# Designing an antibody Fv against a Lacticaseibacillus DUF2187 domain-containing protein

Target, the DUF2187 domain-containing protein: MDTQEIALGDKVTVKKNADVPLTFKGTVEKIYVNSALLTIDDFDSEDAVVVDDLKNKTVVNFKHIRKGGKPVTAPKPEEDEKK

Starting Fv, with heavy chain (HC) and light chain (LC) each numbered sequentially: VH: DVQLQESGPSLVKPSQTLSLTCSVTGDSVSSDNWSWIRKFPGNRLEYMGFVYDEDRGLYNPSLKSRISITRDTSKNQYYLDLNSVTTEDTATYYCANLTKPYWGQGTLVTVSA VL: DIVLTQSPATLSVTPGNSVSLSCRASQSVDDALHWYQQKSHESPRLLIKYATTLLSGIPSRFSGSGSGTDFTLSINSVETEDFGMYFCQQTYNDPLTFGGGTKLEIK

A model of the two together, with the target as the first chain:
Amino acid sequence: MDTQEIALGDKVTVKKNADVPLTFKGTVEKIYVNSALLTIDDFDSEDAVVVDDLKNKTVVNFKHIRKGGKPVTAPKPEEDEKK
Amino acid sequence: DVQLQESGPSLVKPSQTLSLTCSVTGDSVSSDNWSWIRKFPGNRLEYMGFVYDEDRGLYNPSLKSRISITRDTSKNQYYLDLNSVTTEDTATYYCANLTKPYWGQGTLVTVSA
Amino acid sequence: DIVLTQSPATLSVTPGNSVSLSCRASQSVDDALHWYQQKSHESPRLLIKYATTLLSGIPSRFSGSGSGTDFTLSINSVETEDFGMYFCQQTYNDPLTFGGGTKLEIK
């Protein structure tokens, strides 16, 4: 994958860190300014209680999201208004 | 046309909870970013956070556990609750969508004894 | 937090002259730097997103440049309607932060 812009429906990975309480594979449901709402699709069975507490979805900052092993970035606007 | 309108009290006493409503027309509060931003006297702007679920948001750590941002999709509104206010919370409060963008007109809230 | 330092704090200009407003970030924000205008008693108005992209409906006398840590908003031939506050904002990292602003005033 040559582009690293995040898109709706992307299959992504997140590793547990100070801000995210589990490692999981997910799908991008919504894109915000510098974060995305991810469904939690695959996770270690030991994390099932955490996933239930999160209602099977959580917001993750782009810096913690990987697509194809590469970090993602915000979608860039088209070049639409140059004057 | 999309419009955002803040409503709530203009005067709050210290230690009380500041509660504001943003009413949105022309777009759904369940769609993308719906945020609160405040502007202090002296023109300093502070991003407070956004709502992503009926009772869940992502908040500025500087507000710690004092802040709650929630939404009600049936009313197409979202809300700010800021607990334990002090005079330093006196500011103009804006609701905003930061991706389109849209901004409300702002509402001045004064925290005074 | 990423600190955005705007300079000068106040800029006095005669209409018709051109000005440049500076925003410096405490660490790289790549191109995730945006410029707002706010006039008295109005809401902030987004002028430029991602350092250089002018929003629809914004006069072409506004332009943005820079990347990383040093950013500039330029106004070519300032008009009387341009006076007010200008803020930069970064969306690279949480929390989102704003600069302290530059007041553009007549004279």

All structures and binding effects here come from computation, and none has been measured.

## Step 1

Problem: Report the expected binding outcome of HC Y52→A/HC L58→K/LC L54→P relative to the starting design.

Solution: Likely much impaired, so the starting design remains the incumbent. In CDR-H2, HC Y52 rests against target Y32, L37 and V59, while HC L58 grazes target S35 and V59. LC L54 in CDR-L2 makes no lasting contact. The variant cannot be placed reliably on the target. Removing a ring from this greasy patch and putting a charge beside it could both be costly.

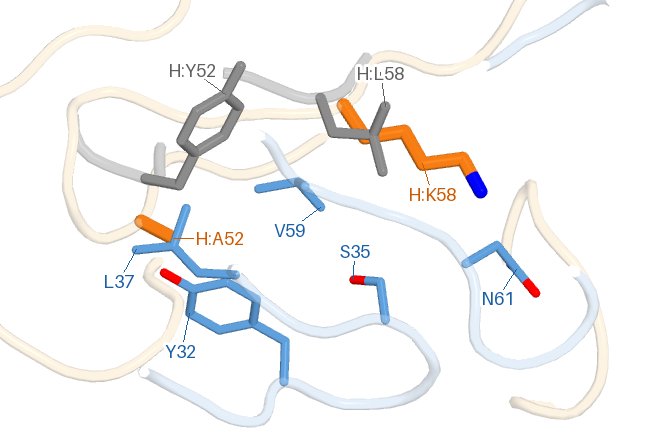
HC L58→K and HC Y52→A, overlaid on the earlier pose near target Y32, L37 and V59, with old side chains gray, new ones orange and target residues blue. Each close-up shows one of several predicted models, with close polar atoms joined by dashes; the text goes by what most predictions agree on, which may be fewer bonds.

## Step 2

Problem: Is the Fv a worse binder than the incumbent after HC L58→I/LC Y92→D?

Solution: No, it is predicted to bind better, and it becomes the incumbent. HC I58 settles against target V59, which leucine only brushed. In CDR-L3, LC D92 trades tyrosine's faint contact with target N34 for a salt bridge to target K63. Closer packing and the new charge pair may together outweigh a lost hydrogen bond from HC R56 to the backbone of target K57.

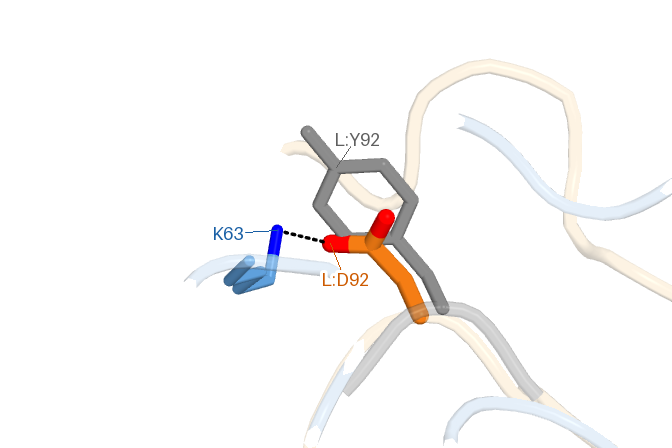
LC Y92→D beside target K63.

## Step 3

Problem: Could you tell me whether HC S31→A/LC D92→F tends to improve or spoil binding?

Solution: It is predicted to spoil it badly, and the incumbent stays. HC 31 in CDR-H1 skims target K30 as either serine or alanine. LC F92 has no charge to offer target K63 and only grazes target N34. The missing salt bridge may contribute, but the contacts do not fully explain so large a drop.

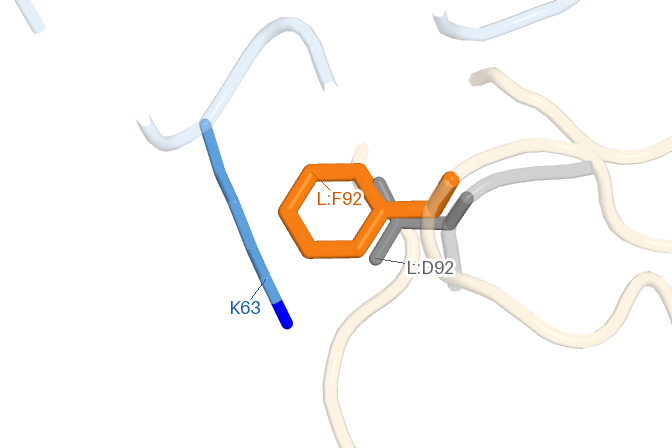
LC D92→F beside target K63.

## Step 4

Problem: Any binding penalty from HC Y52→L/LC Y50→H?

Solution: Yes, a large predicted penalty, so neither swap is kept. The incumbent sets HC Y52 against target Y32, L37 and V59, and LC Y50 in CDR-L2 against target K76. No dependable pose emerges for the variant. Leucine is hydrophobic but lacks a broad, flat face, and histidine is smaller and more polar than tyrosine, so either could weaken the packing.

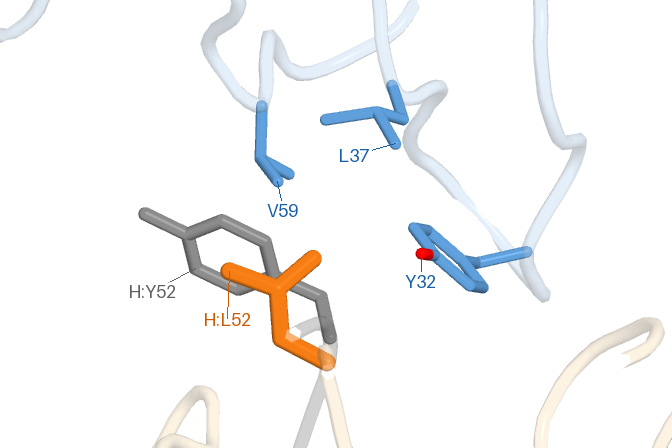
HC Y52→L among target Y32, L37 and V59.

## Step 5

Problem: If the incumbent acquires HC D32→T/HC F50→V, which direction would binding move?

Solution: Sharply downward, most likely, and the incumbent stands. In CDR-H1, HC T32 improves on aspartate's faint contacts, lying against target K30 and Y32 and hydrogen-bonding to the backbone of target I31. In CDR-H2, however, HC V50 loses phenylalanine's contact with target Y32.

The neighbors shift too. HC N33 gains a hydrogen bond to the backbone of target V33, and HC I58 reaches target Y32. But HC Y52 leaves target Y32, and HC S30 and HC R56 lose their hydrogen bonds with target K30 and L54, respectively. The new contacts apparently cannot offset these losses.

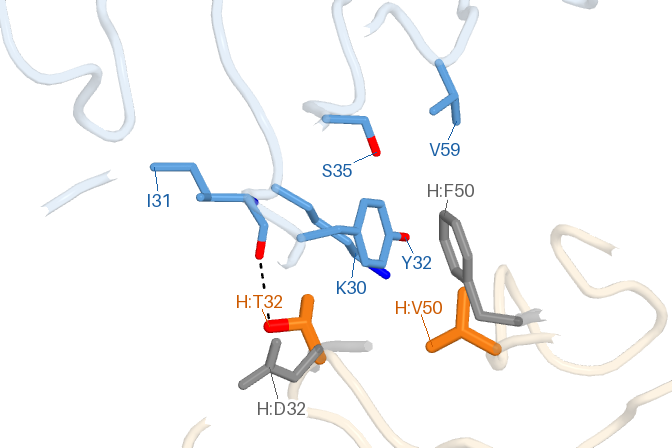
HC D32→T and HC F50→V near target K30, I31 and Y32.

## Step 6

Problem: Report the expected binding outcome of LC K49→L/LC D92→H relative to the incumbent.

Solution: Likely comparable, so the incumbent is retained. Framework position LC 49 lies against target P77 as either lysine or leucine. LC H92 gives up the salt bridge to target K63 and finds no stable replacement. Either that bridge is dispensable here or the leucine compensates for it.

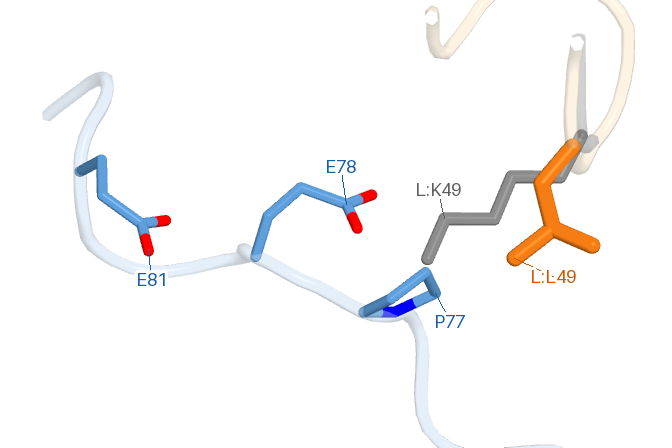
LC K49→L near target P77, E78 and E81.

## Step 7

Problem: Is the Fv a worse binder than the incumbent after HC I58→L/LC D94→N?

Solution: Yes, it is predicted to bind far worse, and both swaps are dropped. HC I58 contacts target V59, and LC D94 in CDR-L3 hydrogen-bonds to target N34 and N61. The variant's position on the target is uncertain. Since the starting design accommodates HC L58, suspicion falls more on LC N94, whose neutral amide replaces a charged hydrogen-bond acceptor.

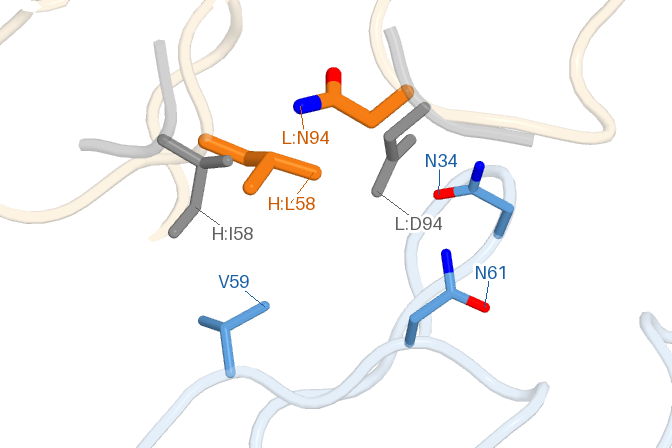
LC D94→N and HC I58→L, overlaid on the earlier pose near target N34, V59 and N61.

## Step 8

Problem: Could you tell me whether HC Y52→L/LC N93→W tends to improve or spoil binding?

Solution: It is expected to spoil it severely, leaving the incumbent in place. HC 52 again loses the ring that covers target Y32, L37 and V59. In CDR-L3, bulky tryptophan replaces LC N93, which lightly contacts target N34 and K63. The model finds no trustworthy pose. The recurrence with HC L52 points toward the missing ring, though crowding by tryptophan is also possible.

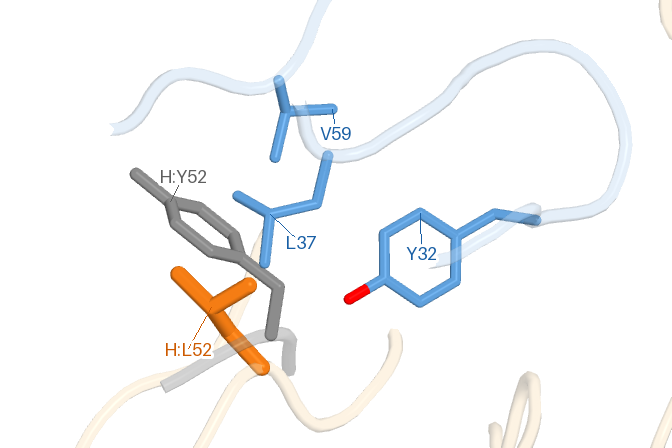
HC Y52→L beside target Y32, L37 and V59.

## Step 9

Problem: Any binding penalty from HC S31→E/LC T91→S?

Solution: Yes, a predicted penalty, and the incumbent holds. HC E31 only skims target K30, as serine did, with no salt bridge despite the opposite charges. In CDR-L3, LC T91 presses against target V33 and makes a backbone hydrogen bond with target N34, whereas serine merely brushes both. Threonine's methyl group probably helps fill the space beside that valine.

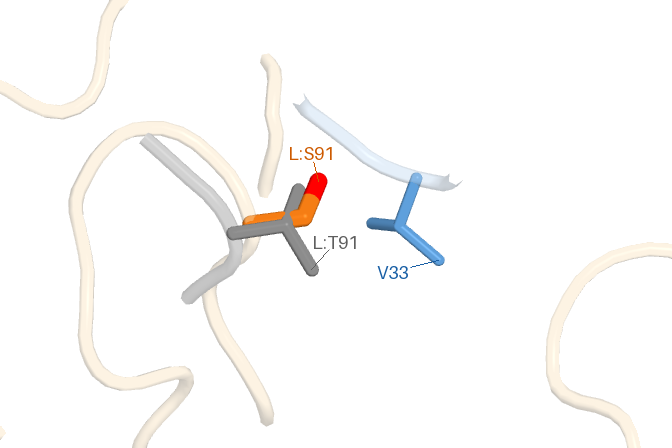
LC T91→S beside target V33.

## Step 10

Problem: If the incumbent acquires HC N33→Q/LC T91→V, which direction would binding move?

Solution: Upward, most likely, making this the new incumbent. In CDR-H1, HC Q33 keeps asparagine's contact with target Y32, and its extra length brings packing against target V33 and a hydrogen bond to that residue's backbone. LC V91 stays against target V33, though the backbone bond with target N34 is absent in this model. Enclosing the target's valine from both chains plausibly explains the gain.

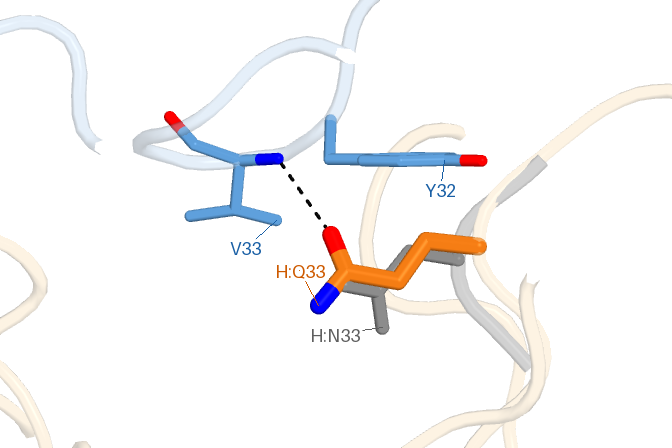
HC N33→Q beside target Y32 and V33.

## Step 11

Problem: Report the expected binding outcome of HC Y52→S/HC D53→Y/LC L96→V relative to the incumbent.

Solution: Likely much impaired, so nothing carries forward. In the incumbent, HC D53 in CDR-H2 only grazes target K57, and LC L96 in CDR-L3 only grazes target N34. HC Y52 covers target Y32, L37 and V59, which a small, polar serine is ill suited to do. With no reliable pose, the contributions are unclear, but a tyrosine one position along does not appear to substitute.

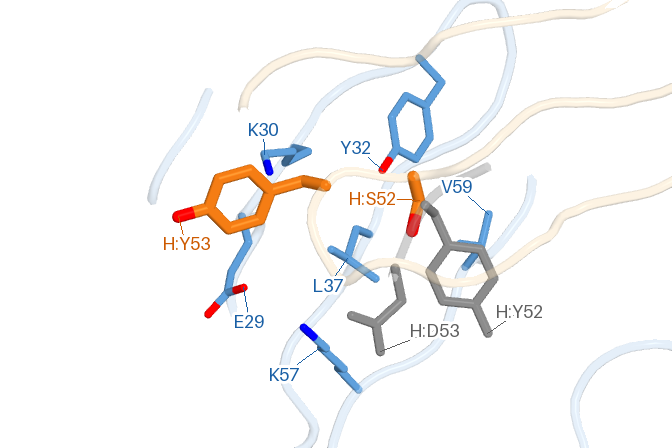
HC D53→Y and HC Y52→S, overlaid on the earlier pose near target Y32, L37, K57 and V59.

## Step 12

Problem: Is the Fv a worse binder than the incumbent after HC S31→E/HC L98→R/LC D92→S?

Solution: Yes, it is predicted to bind much worse, and the incumbent is unchanged. HC S31 brushes target K30, HC L98 in CDR-H3 brushes target V33, and LC D92 pairs with target K63. The variant yields no convincing pose. A long, charged arginine may fit poorly beside the valine, although the other swaps could share the cost.

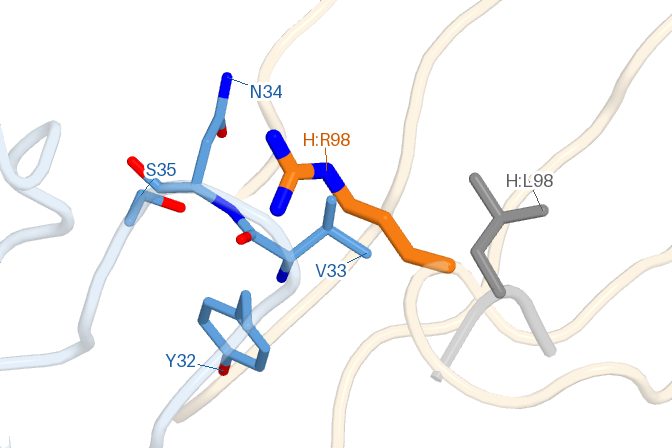
HC L98→R, overlaid on the earlier pose near target Y32, V33, N34 and S35.

## Step 13

Problem: Could you tell me whether LC V29→I/LC N93→D tends to improve or spoil binding?

Solution: It seems to do neither in the prediction, so the incumbent stays. LC 29 in CDR-L1 makes no lasting target contact with either side chain. LC D93 turns asparagine's hydrogen bond to target K63 into a salt bridge. LC D92 already pairs with that lysine in the incumbent, so another acid may add little.

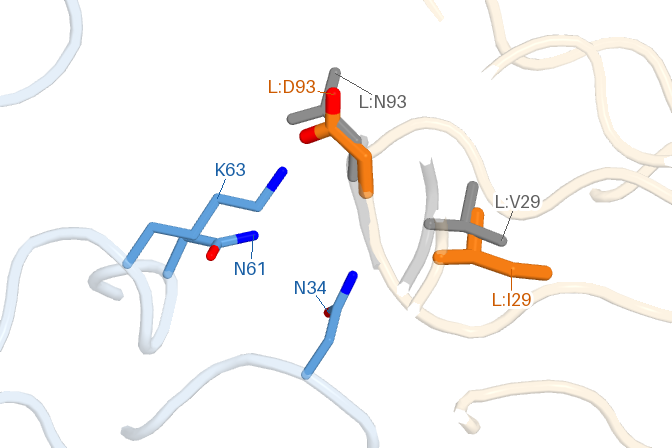
LC N93→D and LC V29→I, shown with target N34, N61 and K63.

## Step 14

Problem: Any binding penalty from HC S30→T/HC S31→N/HC Y52→F?

Solution: None; the prediction is a bonus, and this becomes the incumbent. In CDR-H1, HC T30 retains the backbone hydrogen bond with target K30, which HC N31 skims just as serine did. HC F52 keeps tyrosine's packing against target Y32, L37 and V59, suggesting that the ring matters and the hydroxyl is expendable. The unchanged contacts do not reveal the source of the gain.

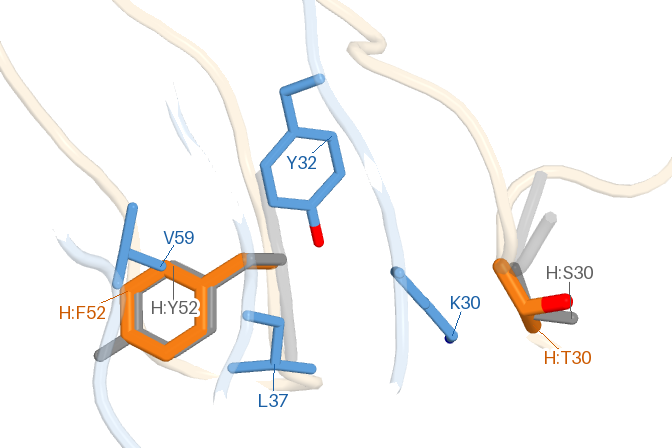
HC Y52→F and HC S30→T near target K30, Y32, L37 and V59.

## Step 15

Problem: If the incumbent acquires HC D32→V/LC V91→T/LC D92→W, which direction would binding move?

Solution: Downward, most likely, so the incumbent is kept. HC 32 grazes target Y32 before and after. At LC 91, both valine and threonine contact target V33 and make the backbone hydrogen bond with target N34. LC W92 gives up the salt bridge to target K63 for glancing contacts with target N34 and N61. A bulky ring may suit this polar spot poorly, and threonine is a less hydrophobic partner for the target's valine.

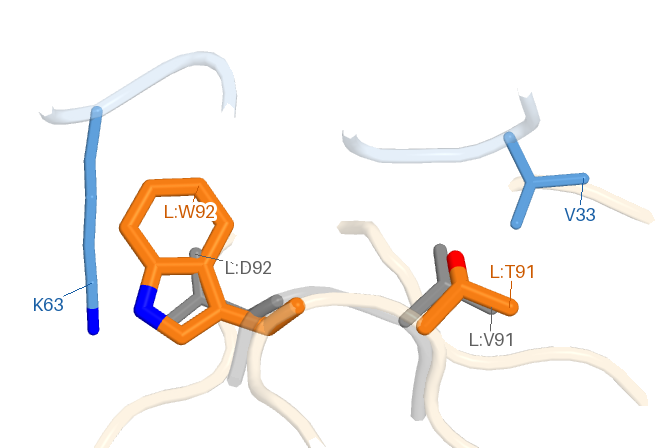
LC V91→T and LC D92→W near target V33 and K63.

## The resulting design

The best design comes from step 14: VH: DVQLQESGPSLVKPSQTLSLTCSVTGDSVTNDQWSWIRKFPGNRLEYMGFVFDEDRGIYNPSLKSRISITRDTSKNQYYLDLNSVTTEDTATYYCANLTKPYWGQGTLVTVSA VL: DIVLTQSPATLSVTPGNSVSLSCRASQSVDDALHWYQQKSHESPRLLIKYATTLLSGIPSRFSGSGSGTDFTLSINSVETEDFGMYFCQQVDNDPLTFGGGTKLEIK

It carries HC S30→T/HC S31→N/HC N33→Q/HC Y52→F/HC L58→I and LC T91→V/LC Y92→D. It is predicted to bind far better than the starting design, with a confidently modelled interface.

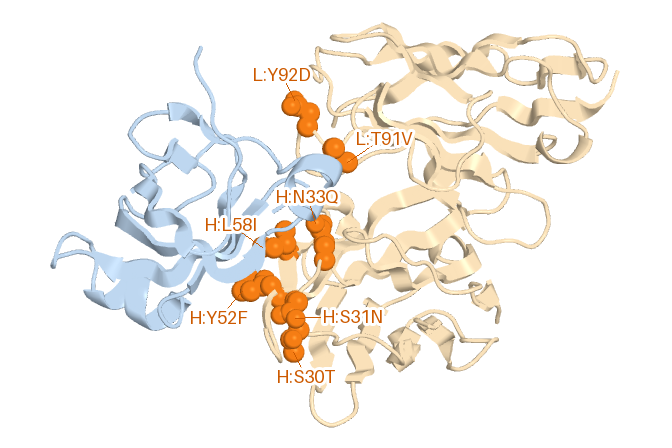
The final complex, with the target pale blue, the binder pale orange and side chains that differ from the start as orange spheres.

## What does this target want from a binder?

The predictions favor hydrophobic cover for target Y32, L37 and V59: an aromatic ring at HC 52, phenylalanine at HC 50 and isoleucine at HC 58. Around target V33, they favor the reach of HC Q33 and a branched side chain at LC 91, valine in the best design.

On the polar side, they favor LC D94 as an acceptor for target N34 and N61, and LC D92 opposite target K63, although histidine is tolerated there alongside LC L49. The final model also has HC T30 bonding through backbone with target K30, HC D55 pairing with target K55, and HC R56 bonding to the backbone of target L54. LC K49 and LC Y50 rest against target P77 and A74, respectively.

The predictions disfavor removing the rings at HC 50 or HC 52, shrinking LC 91 to serine, neutralizing LC D94, and placing a large aromatic at LC 92 or arginine at HC 98. Because every swap is tested in combination, each of these preferences remains an inference.